# Fitting an antibody to a Vagococcus ASCH domain

A protein surface that mixes oily side chains with charges and exposed backbone poses a chemical problem: a binder must cover the nonpolar parts while compensating polar groups for the water they lose. Here that surface belongs to an ASCH domain-containing protein from Vagococcus, and the binder is an antibody Fv. All structures and binding outcomes below are computed, with none measured by experiment.

Target sequence: MIIQFGGTHEEQTELANLVKIGEKTATSSLVEIQQEEDLTQIGDIWEIHDGKNHFICFVEVENVVFKKFSEVDEEFALLEGDGSLKNWTQIHHSYYSFLLEKIGKQLSSETFLECVYFKKTDKKG

Starting antibody: VH: QVQLVQSGAEVKKPGASVKVSCKAFGYTFTRYVIHWVRQAPGQGLEWVGWINNDSGKTNYAQKFQGRVTMTRDTSISTAYMELSRLRSDDTAVYYCARYRVTIIGSDIWGQGTMVTVSS VL: DIQMTQSPSSVSASVGDRVTIACRASESVDEYLNWYQQRPGKAPQLLIYAANNLESGVPSRFSGSGSGTDFTLTINSLQPEDFATYYCQQDFSVRVTFGGGTKLEIK

Predicted complex (target, then binder):
């Protein structure tokens, strides 16, 4: 499965490079916009691509946890590569509000996220 | 199989209203947004608006504000677009389209409904 | 609303040619730009989403590029089935807009 992270193509490239160097080992996404067939499973192999859709590396999904937006903590924010919970919250509040507005919904403290933990792997998907 | 099936062609006089239906098959209707797009003969695509099938919230193109109403009936997985005070330049094929869960483009389109407005 | 301008309005080309179609937004739409193909008498079909992602089942001769305000659809080695009208569409805004279309005709 090919993965490009959220944001601009430049931001996608930055996030993909953080995965490559081991500084990003988690990501979150909105449950409300997922289809049932898009559910992440432990052991899944993801192809990480940059903002120009170039291959960067493979990762293997180690864990999947569903959290409310308000339940995200500092540990997860650091694993996403955002440097702090404050920074994570500011970025994701803006980004998730943007996505939800396009479908006529609003972000709240109760909004569910799929939180995926992964590690870089030499396994090919 | 995933598809959208629209109601049949309509012929209307100026000043009348038309209500086009769009029935969804093969997927969970309330997890998606339906966009309405029209195309006058020989012309390009023109966005009319969207409806969130879950909440019923709508957003309309400025041009249609005050003349268009989009609704849905979740019990029969059907979206509707009603256009009032019809003019001859409303003559077009009206499409419904499913907006993808990833909020990127319309991946499934209905077959279109021809609406002809003539005196 | 965000205005989308396509150029050219029509292109005459031969099978095997490389064709490039441009789309310009009146303000930045980041990467939220989609491309559709419409064959005569048919509903549009999604080709490319988020500027550079090929929709499933779309041939690799199609590619998209760009971000912000300037976007390009490229068809390498044009095939007979590619003669159609192509539309760009931004979905950065809650109010979606389409480009005026580019008709690709056989030379």
């Amino acid at each position: 499965m090919i993965i490009q992270f959220g944001g601009t193509h430049e931001e996608q490239t930055e996030l993909a490079n953080l995965v490559k160097i081991g500084e990003k080992t988690a990501t979150s996404s909105l449950v409300e916009i997922q289809q049932e067939e898009d559910l992440t499973q432990i052991g899944d192999i993801w192809e990480i691509h940059d903002g120009k859709n170039h291959f960067i590396c493979f990762v293997e999904v180690e864990n999947v946890v569903f959290k409310k937006f308000s339940e995200v903590d500092e540990e997860f924010a650091l694993l996403e590569g955002d440097g702090s919970l404050k920074n994570w919250t500011q970025i994701h509040h803006s980004y998730y509000s943007f996505l939800l507005e396009k479908i006529g919904k609003q972000l709240s403290s109760e909004t569910f996220l799929e939180c995926v933990y992964f590690k870089k792997t030499d396994k090919k998907g | 199989q995933v598809q959208l099936v629209q109601s049949g062609a309509e012929v209307k006089k100026p000043g009348a209203s038309v209500k086009v239906s769009c029935k969804a098959f093969g997927y969970t209707f309330t997890r998606y947004v339906i966009h309405w797009v029209r195309q006058a003969p020989g012309q390009g695509l023109e966005w009319v608006g969207w409806i969130n099938n879950d909440s019923g919230k709508t957003n309309y193109a400025q041009k249609f504000q005050g003349r268009v109403t989009m609704t849905r009936d979740t019990s029969i997985s059907t979206a509707y677009m009603e256009l009032s005070r019809l003019r001859s330049d409303d003559t077009a094929v009206y499409y419904c389209a499913r907006y993808r869960v990833t909020i990127i483009g319309s991946d499934i389109w209905g077959q279109g409904t021809m609406v002809t407005v003539s005196s | 609303d965000i205005q989308m301008t396509q150029s050219p309005s029509s292109v005459s080309a031969s099978v095997g040619d490389r064709v490039t179609i441009a789309c310009r937004a009146s303000e930045s739409v980041d990467e939220y730009l989609n491309w559709y193909q419409q064959r005569p008498g048919k509903a549009p079909q999604l080709l490319i989403y988020a500027a550079n992602n090929l929709e499933s089942g779309v041939p690799s001769r199609f590619s998209g590029s760009g971000s912000g305000t300037d976007f390009t659809l490229t068809i390498n080695s044009l095939q007979p089935e590619d003669f159609a009208t192509y539309y760009c569409q931004q979905d950065f805004s809650v109010r979606v807009t389409f480009g005026g279309g580019t008709k690709l005709e056989i030379k």

Residues are numbered sequentially along each chain, without an antibody numbering scheme. Initially, the heavy chain meets target I33 to Q35 and K102 to K105, while the light chain reaches target Q4, T8, H9, G51 and the helix bearing F98, E101 and K102. Each variant is compared with its parent, the best design so far.

## 1. Heavy-chain W50D and light-chain D91W

What happens when one chain loses a tryptophan and the other gains one?

Prediction: The modelled interaction gets weaker, so the parent stays. Heavy-chain W50 in CDR-H2 covers target K102, I103 and G104, whereas aspartate makes no lasting contact. Light-chain W91 keeps a backbone hydrogen bond to target K102 and adds packing there. This and gains elsewhere apparently cannot replace the lost ring.

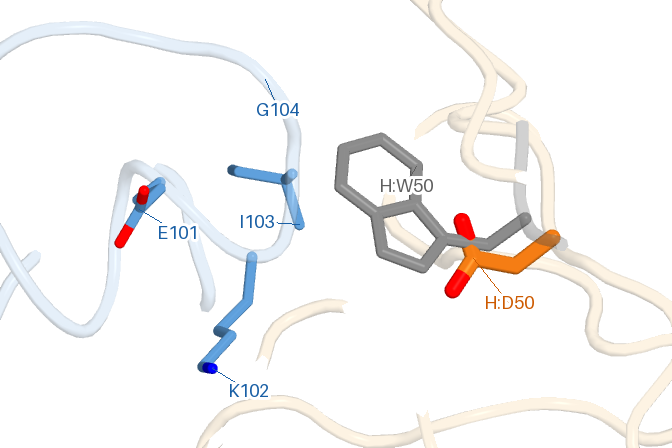
Heavy-chain W50D is shown near target E101 to G104, with the old side chain gray, the new one orange and target residues blue. These views use one predicted model apiece and draw its polar contacts as dashes; the text counts only contacts that most of the models share.

## 2. Heavy-chain Y32K and I103Y, light-chain D30Y

How does the antibody respond to a CDR-H1 lysine and tyrosines in CDR-H3 and CDR-L1?

Prediction: This variant is expected to be a much weaker binder and is dropped. Heavy-chain K32 lies against target Q35 as the tyrosine does, and the other positions make no consistent contact before or after. The contacts leave this large loss unexplained.

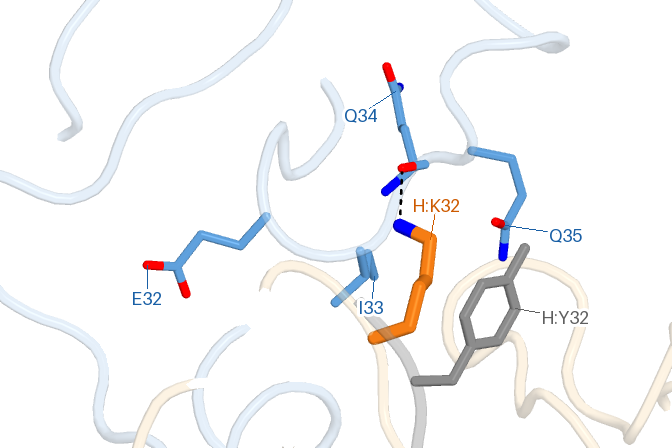
Heavy-chain Y32K appears beside target E32, I33, Q34 and Q35.

## 3. Heavy-chain N52R and light-chain Y32R

What does an arginine in each chain do?

Prediction: The pair is predicted to diminish binding sharply, and the parent stands. In the parent, heavy-chain N52 hydrogen-bonds to the backbone of target I103, and light-chain Y32 rests against target F98. The variant cannot be placed reliably, so its contacts are unknown. Long cationic side chains may be poorly suited to the neighborhood of target K102 and K105.

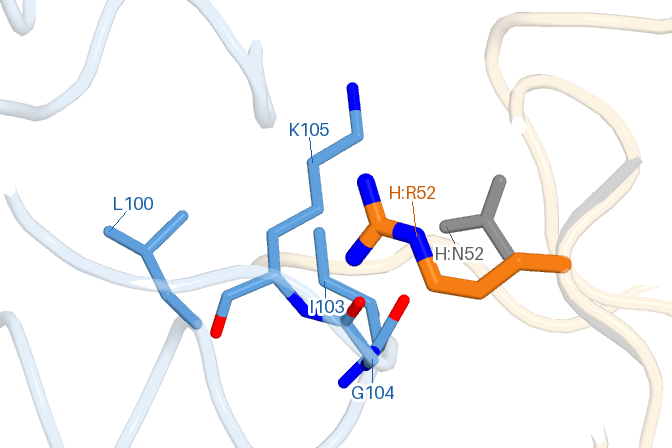
Heavy-chain N52R is overlaid on the parent's pose near target L100, I103, G104 and K105.

## 4. Heavy-chain I104L and light-chain E31P

What follows from a CDR-H3 leucine and a CDR-L1 proline?

Prediction: These mutations are predicted to boost binding, and both carry forward. Light-chain E31 lies against target T8 and H9, while proline meets G7 and H9. Neighboring light-chain D30 now contacts target T8 and hydrogen-bonds to the backbone and side chain of H9. Proline restricts its own backbone and may hold D30 in position. Heavy-chain L104 also gains a glancing contact with target K102, so credit cannot be separated.

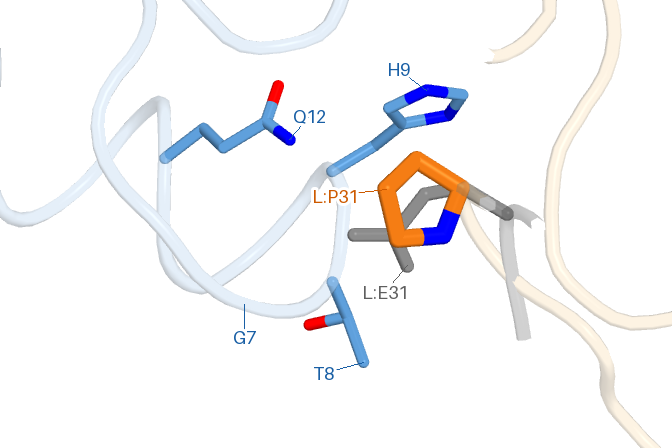
Light-chain E31P is shown with target G7, T8, H9 and Q12.

## 5. Heavy-chain Y32Q and light-chain N52S

How do smaller polar residues fare in CDR-H1 and CDR-L2?

Prediction: The combination is predicted to be deleterious and is not kept. Heavy-chain Q32 trades aromatic packing for a hydrogen bond to target Q35. Light-chain S52 retains a backbone hydrogen bond to target N53, but loses the packing there and the bonds to target Q4 and G51. Serine is probably too short to span that polar cluster.

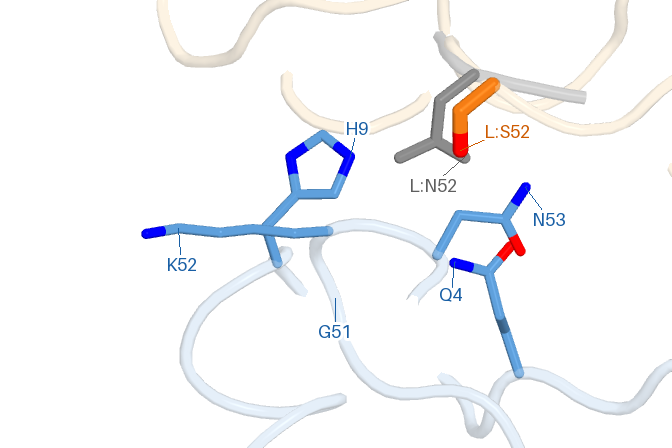
Light-chain N52S is drawn with target Q4, H9, G51, K52 and N53.

## 6. Heavy-chain D54E and S55N, light-chain V94L

What comes of enlarging side chains while preserving their character?

Prediction: The modelled interaction gets stronger, making this the new parent. Heavy-chain E54 preserves the salt bridge to target K105, and heavy-chain N55 brushes target I103 to K105, where serine has no stable contact. Light-chain L94, like valine, sits against target E101 and K102. Extra reach may improve the fit, although no mutation is tested alone.

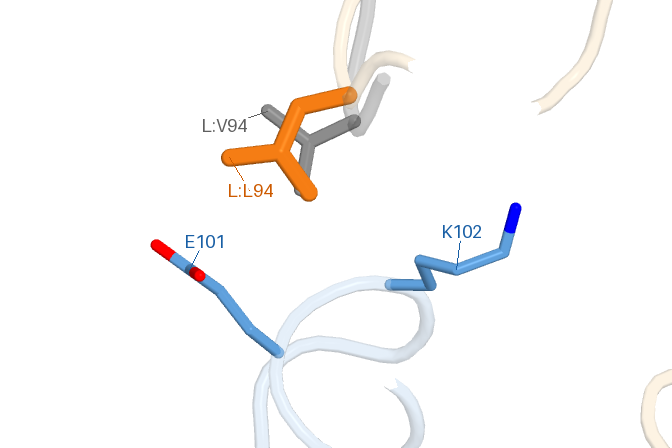
Light-chain V94L appears next to target E101 and K102.

## 7. Heavy-chain W50M and light-chain D30N

What if methionine replaces the CDR-H2 ring and an amide replaces the CDR-L1 acid?

Prediction: The exchange is predicted to be roughly neutral, and the parent remains. Heavy-chain M50 only grazes target K102, giving up tryptophan's coverage of K102 and I103. Light-chain N30 preserves aspartate's bonds to target H9 and adds one to E10, while heavy-chain N55 gains a bond to the target I103 backbone. Polar gains may offset lost packing.

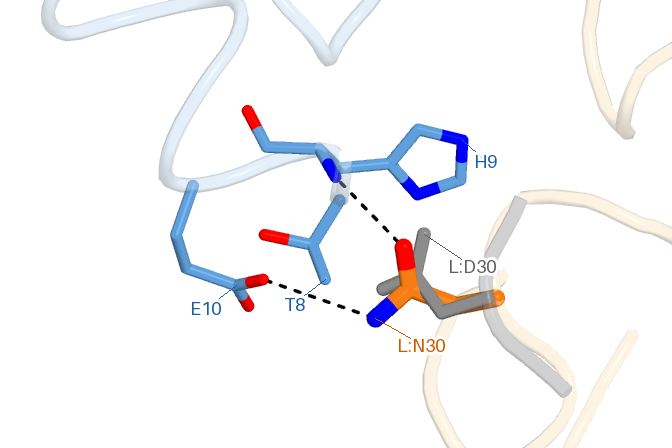
Light-chain D30N is shown beside target T8, H9 and E10.

## 8. Heavy-chain N53P and I103L

What is the effect of a CDR-H2 proline with another CDR-H3 leucine?

Prediction: This variant is expected to be a stronger binder and becomes the parent. Neither position contacts the target consistently, before or after, and light-chain N52 even loses its bond to target Q4. An effect on loop shape is plausible, but the contacts do not explain the gain.

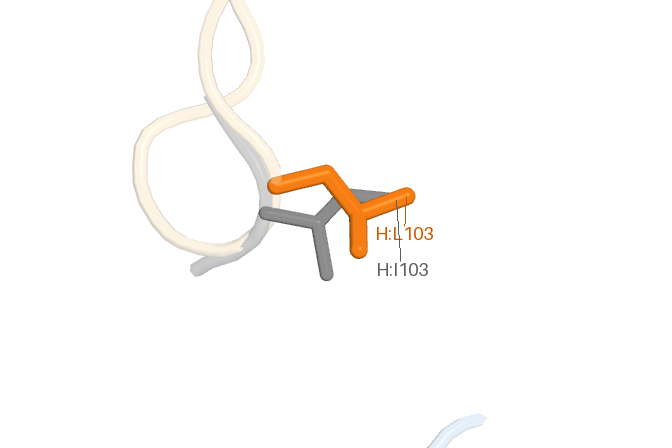
Heavy-chain I103L is shown with no target residue near enough to draw.

## 9. Heavy-chain R100E and light-chain Y32R

How does the interface take an acid in CDR-H3 and a base in CDR-L1?

Prediction: Together they are predicted to diminish binding, and neither is retained. Heavy-chain position 100 remains marginal, with glutamate skimming target I33 as well as Q35. Light-chain R32 still lies against target F98 and K102, but brings positive charge close to that lysine. Repulsion is a likely contributor.

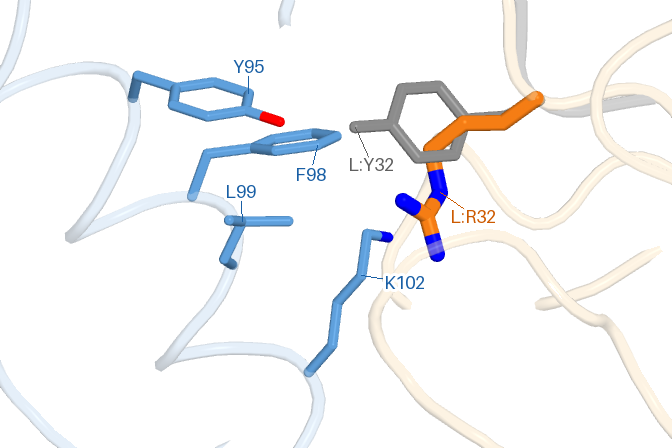
Light-chain Y32R is drawn with target Y95, F98, L99 and K102.

## 10. Light-chain P31D and F92L

What results from aspartate in CDR-L1 and leucine in CDR-L3?

Prediction: A weaker binder is expected, so the parent stays. Light-chain D31 bonds to the target H9 backbone, while light-chain D30 loses its own bond there. Light-chain L92 still meets target F98 but lacks the backbone hydrogen bond to K102. Either loop could account for the decline, despite new CDR-L2 bonds to target H9.

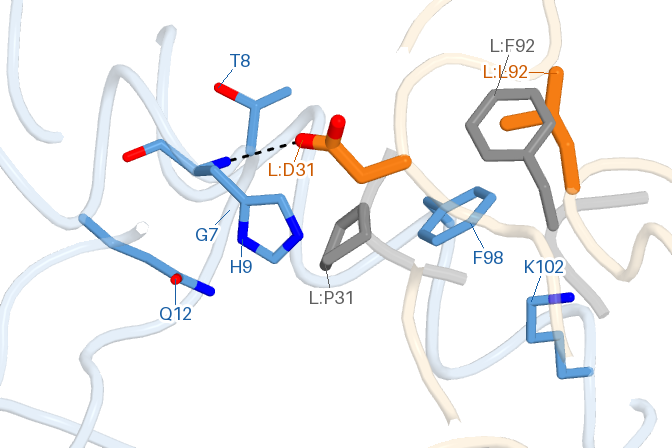
Light-chain P31D and F92L appear with target G7, T8, H9, Q12, F98 and K102.

## 11. Light-chain D30T and P31Q

How do adjacent neutral polar residues behave in CDR-L1?

Prediction: The modelled interaction weakens, and the variant is set aside. Light-chain Q31 contacts target T8 and H9 and bonds to the G7 backbone, but light-chain T30 loses aspartate's whole hold on T8 and H9. Backbone bonds from the other light-chain loops to target N53 and K102 also disappear. The glutamine contacts seem insufficient compensation.

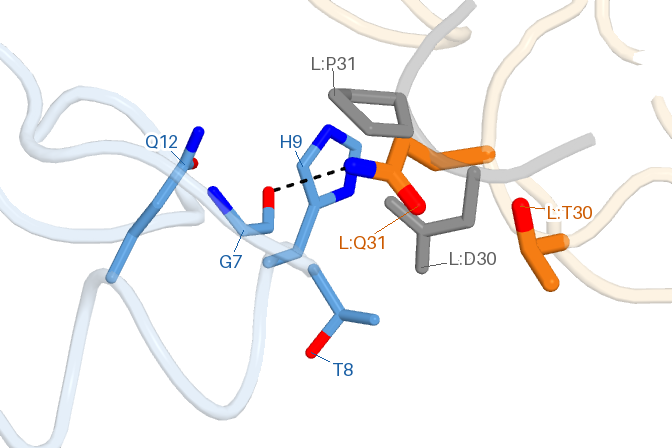
Light-chain D30T and P31Q are shown near target G7, T8, H9 and Q12.

## 12. Heavy-chain T102I, light-chain P31L and L94H

What do branched hydrophobic residues in CDR-H3 and CDR-L1 do alongside a CDR-L3 histidine?

Prediction: The set is predicted to be strongly deleterious and is discarded. Heavy-chain I102 replaces a hydrogen bond to the target I33 backbone with packing. Light-chain H94 scarcely reaches target E101 and loses K102. Light-chain L31 contacts target T8 and H9, but light-chain D30 again loses its bond to the H9 backbone. Every replacement of the proline accompanies that loss, suggesting a positioning role.

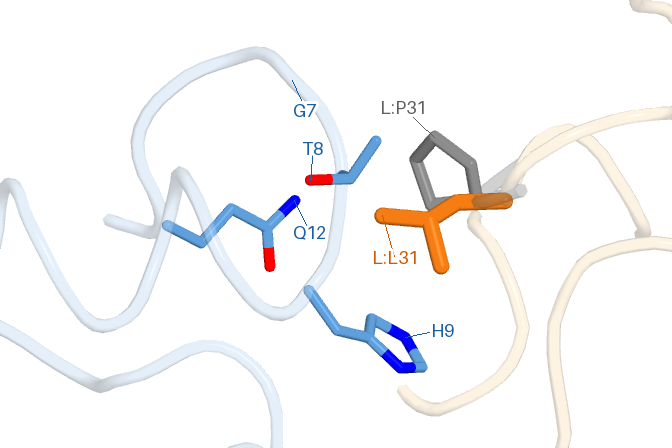
Light-chain P31L is drawn beside target G7, T8, H9 and Q12.

## 13. Heavy-chain V33I and light-chain Y32K

What happens with isoleucine in CDR-H1 and lysine in CDR-L1?

Prediction: The modelled interaction gets much weaker, leaving the parent in place. Heavy-chain I33 meets target I103 more fully than valine does. Light-chain K32 keeps contact with target F98, but exchanges tyrosine's packing against K102 for a close approach of like charges. This echoes variant 9, though neither isolates the light-chain mutation.

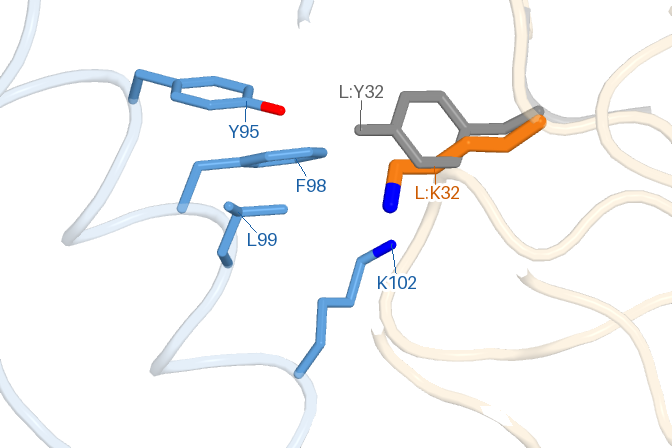
Light-chain Y32K appears with target Y95, F98, L99 and K102.

## 14. Heavy-chain W50H and N55Q

How does CDR-H2 fare with a smaller ring and a longer amide?

Prediction: The pair is predicted to diminish binding and is not adopted. Heavy-chain Q55 extends asparagine's hydrogen bonding from the target I103 backbone to G104 as well. Heavy-chain H50, however, loses target I103 and only skims K102. Reduced nonpolar coverage probably outweighs the added bond.

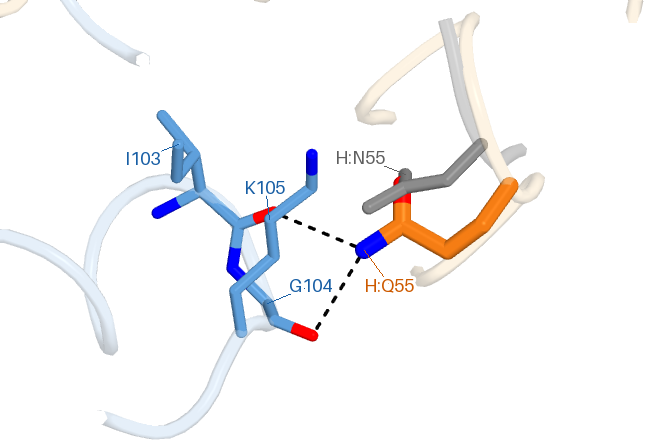
Heavy-chain N55Q is shown with target I103, G104 and K105.

## What the target asks of a binder

The best design overall is variant 8, which has a confidently modelled interface and is expected to bind much more strongly than the start. It carries heavy-chain N53P, D54E, S55N, I103L and I104L, with light-chain E31P and V94L.

Final antibody: VH: QVQLVQSGAEVKKPGASVKVSCKAFGYTFTRYVIHWVRQAPGQGLEWVGWINPENGKTNYAQKFQGRVTMTRDTSISTAYMELSRLRSDDTAVYYCARYRVTLLGSDIWGQGTMVTVSS VL: DIQMTQSPSSVSASVGDRVTIACRASESVDPYLNWYQQRPGKAPQLLIYAANNLESGVPSRFSGSGSGTDFTLTINSLQPEDFATYYCQQDFSLRVTFGGGTKLEIK

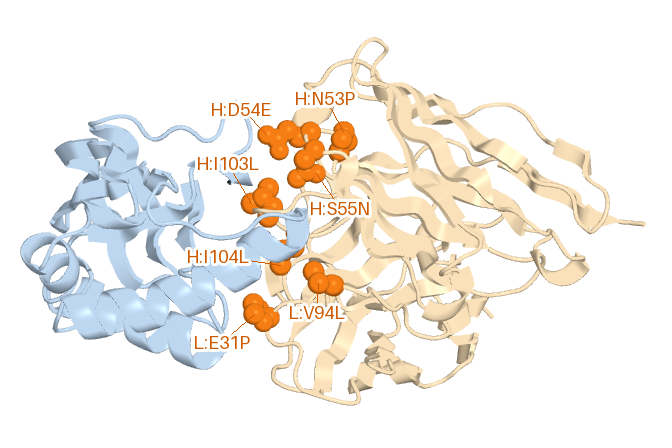
The whole final complex shows the target in pale blue and the binder in pale orange, with side chains that differ from the start as orange spheres.

Because the mutations come in groups, individual preferences are inferences. Around target F98 to I103, the predictions favor broad, uncharged packing surfaces: heavy-chain W50 and light-chain Y32, F92 and L94. At the helix end, they favor amides at heavy-chain 52 and 55 for the target I103 backbone, and an acid at heavy-chain 54 for target K105.

At target T8 and H9, they favor light-chain P31 beside a hydrogen-bonding aspartate, or possibly asparagine, at position 30. Light-chain N52 and N53 supply polar partners for target G51, N53 and Q4. Heavy-chain Y32 offers a ring to target Q35, heavy-chain V101 covers target I33 and I103, and heavy-chain T102 bonds to the I33 backbone.

The predictions disfavor positive charge at light-chain 32, smaller polar residues at heavy-chain 50, replacement of light-chain P31, and new hydrogen bonds bought at the expense of established packing.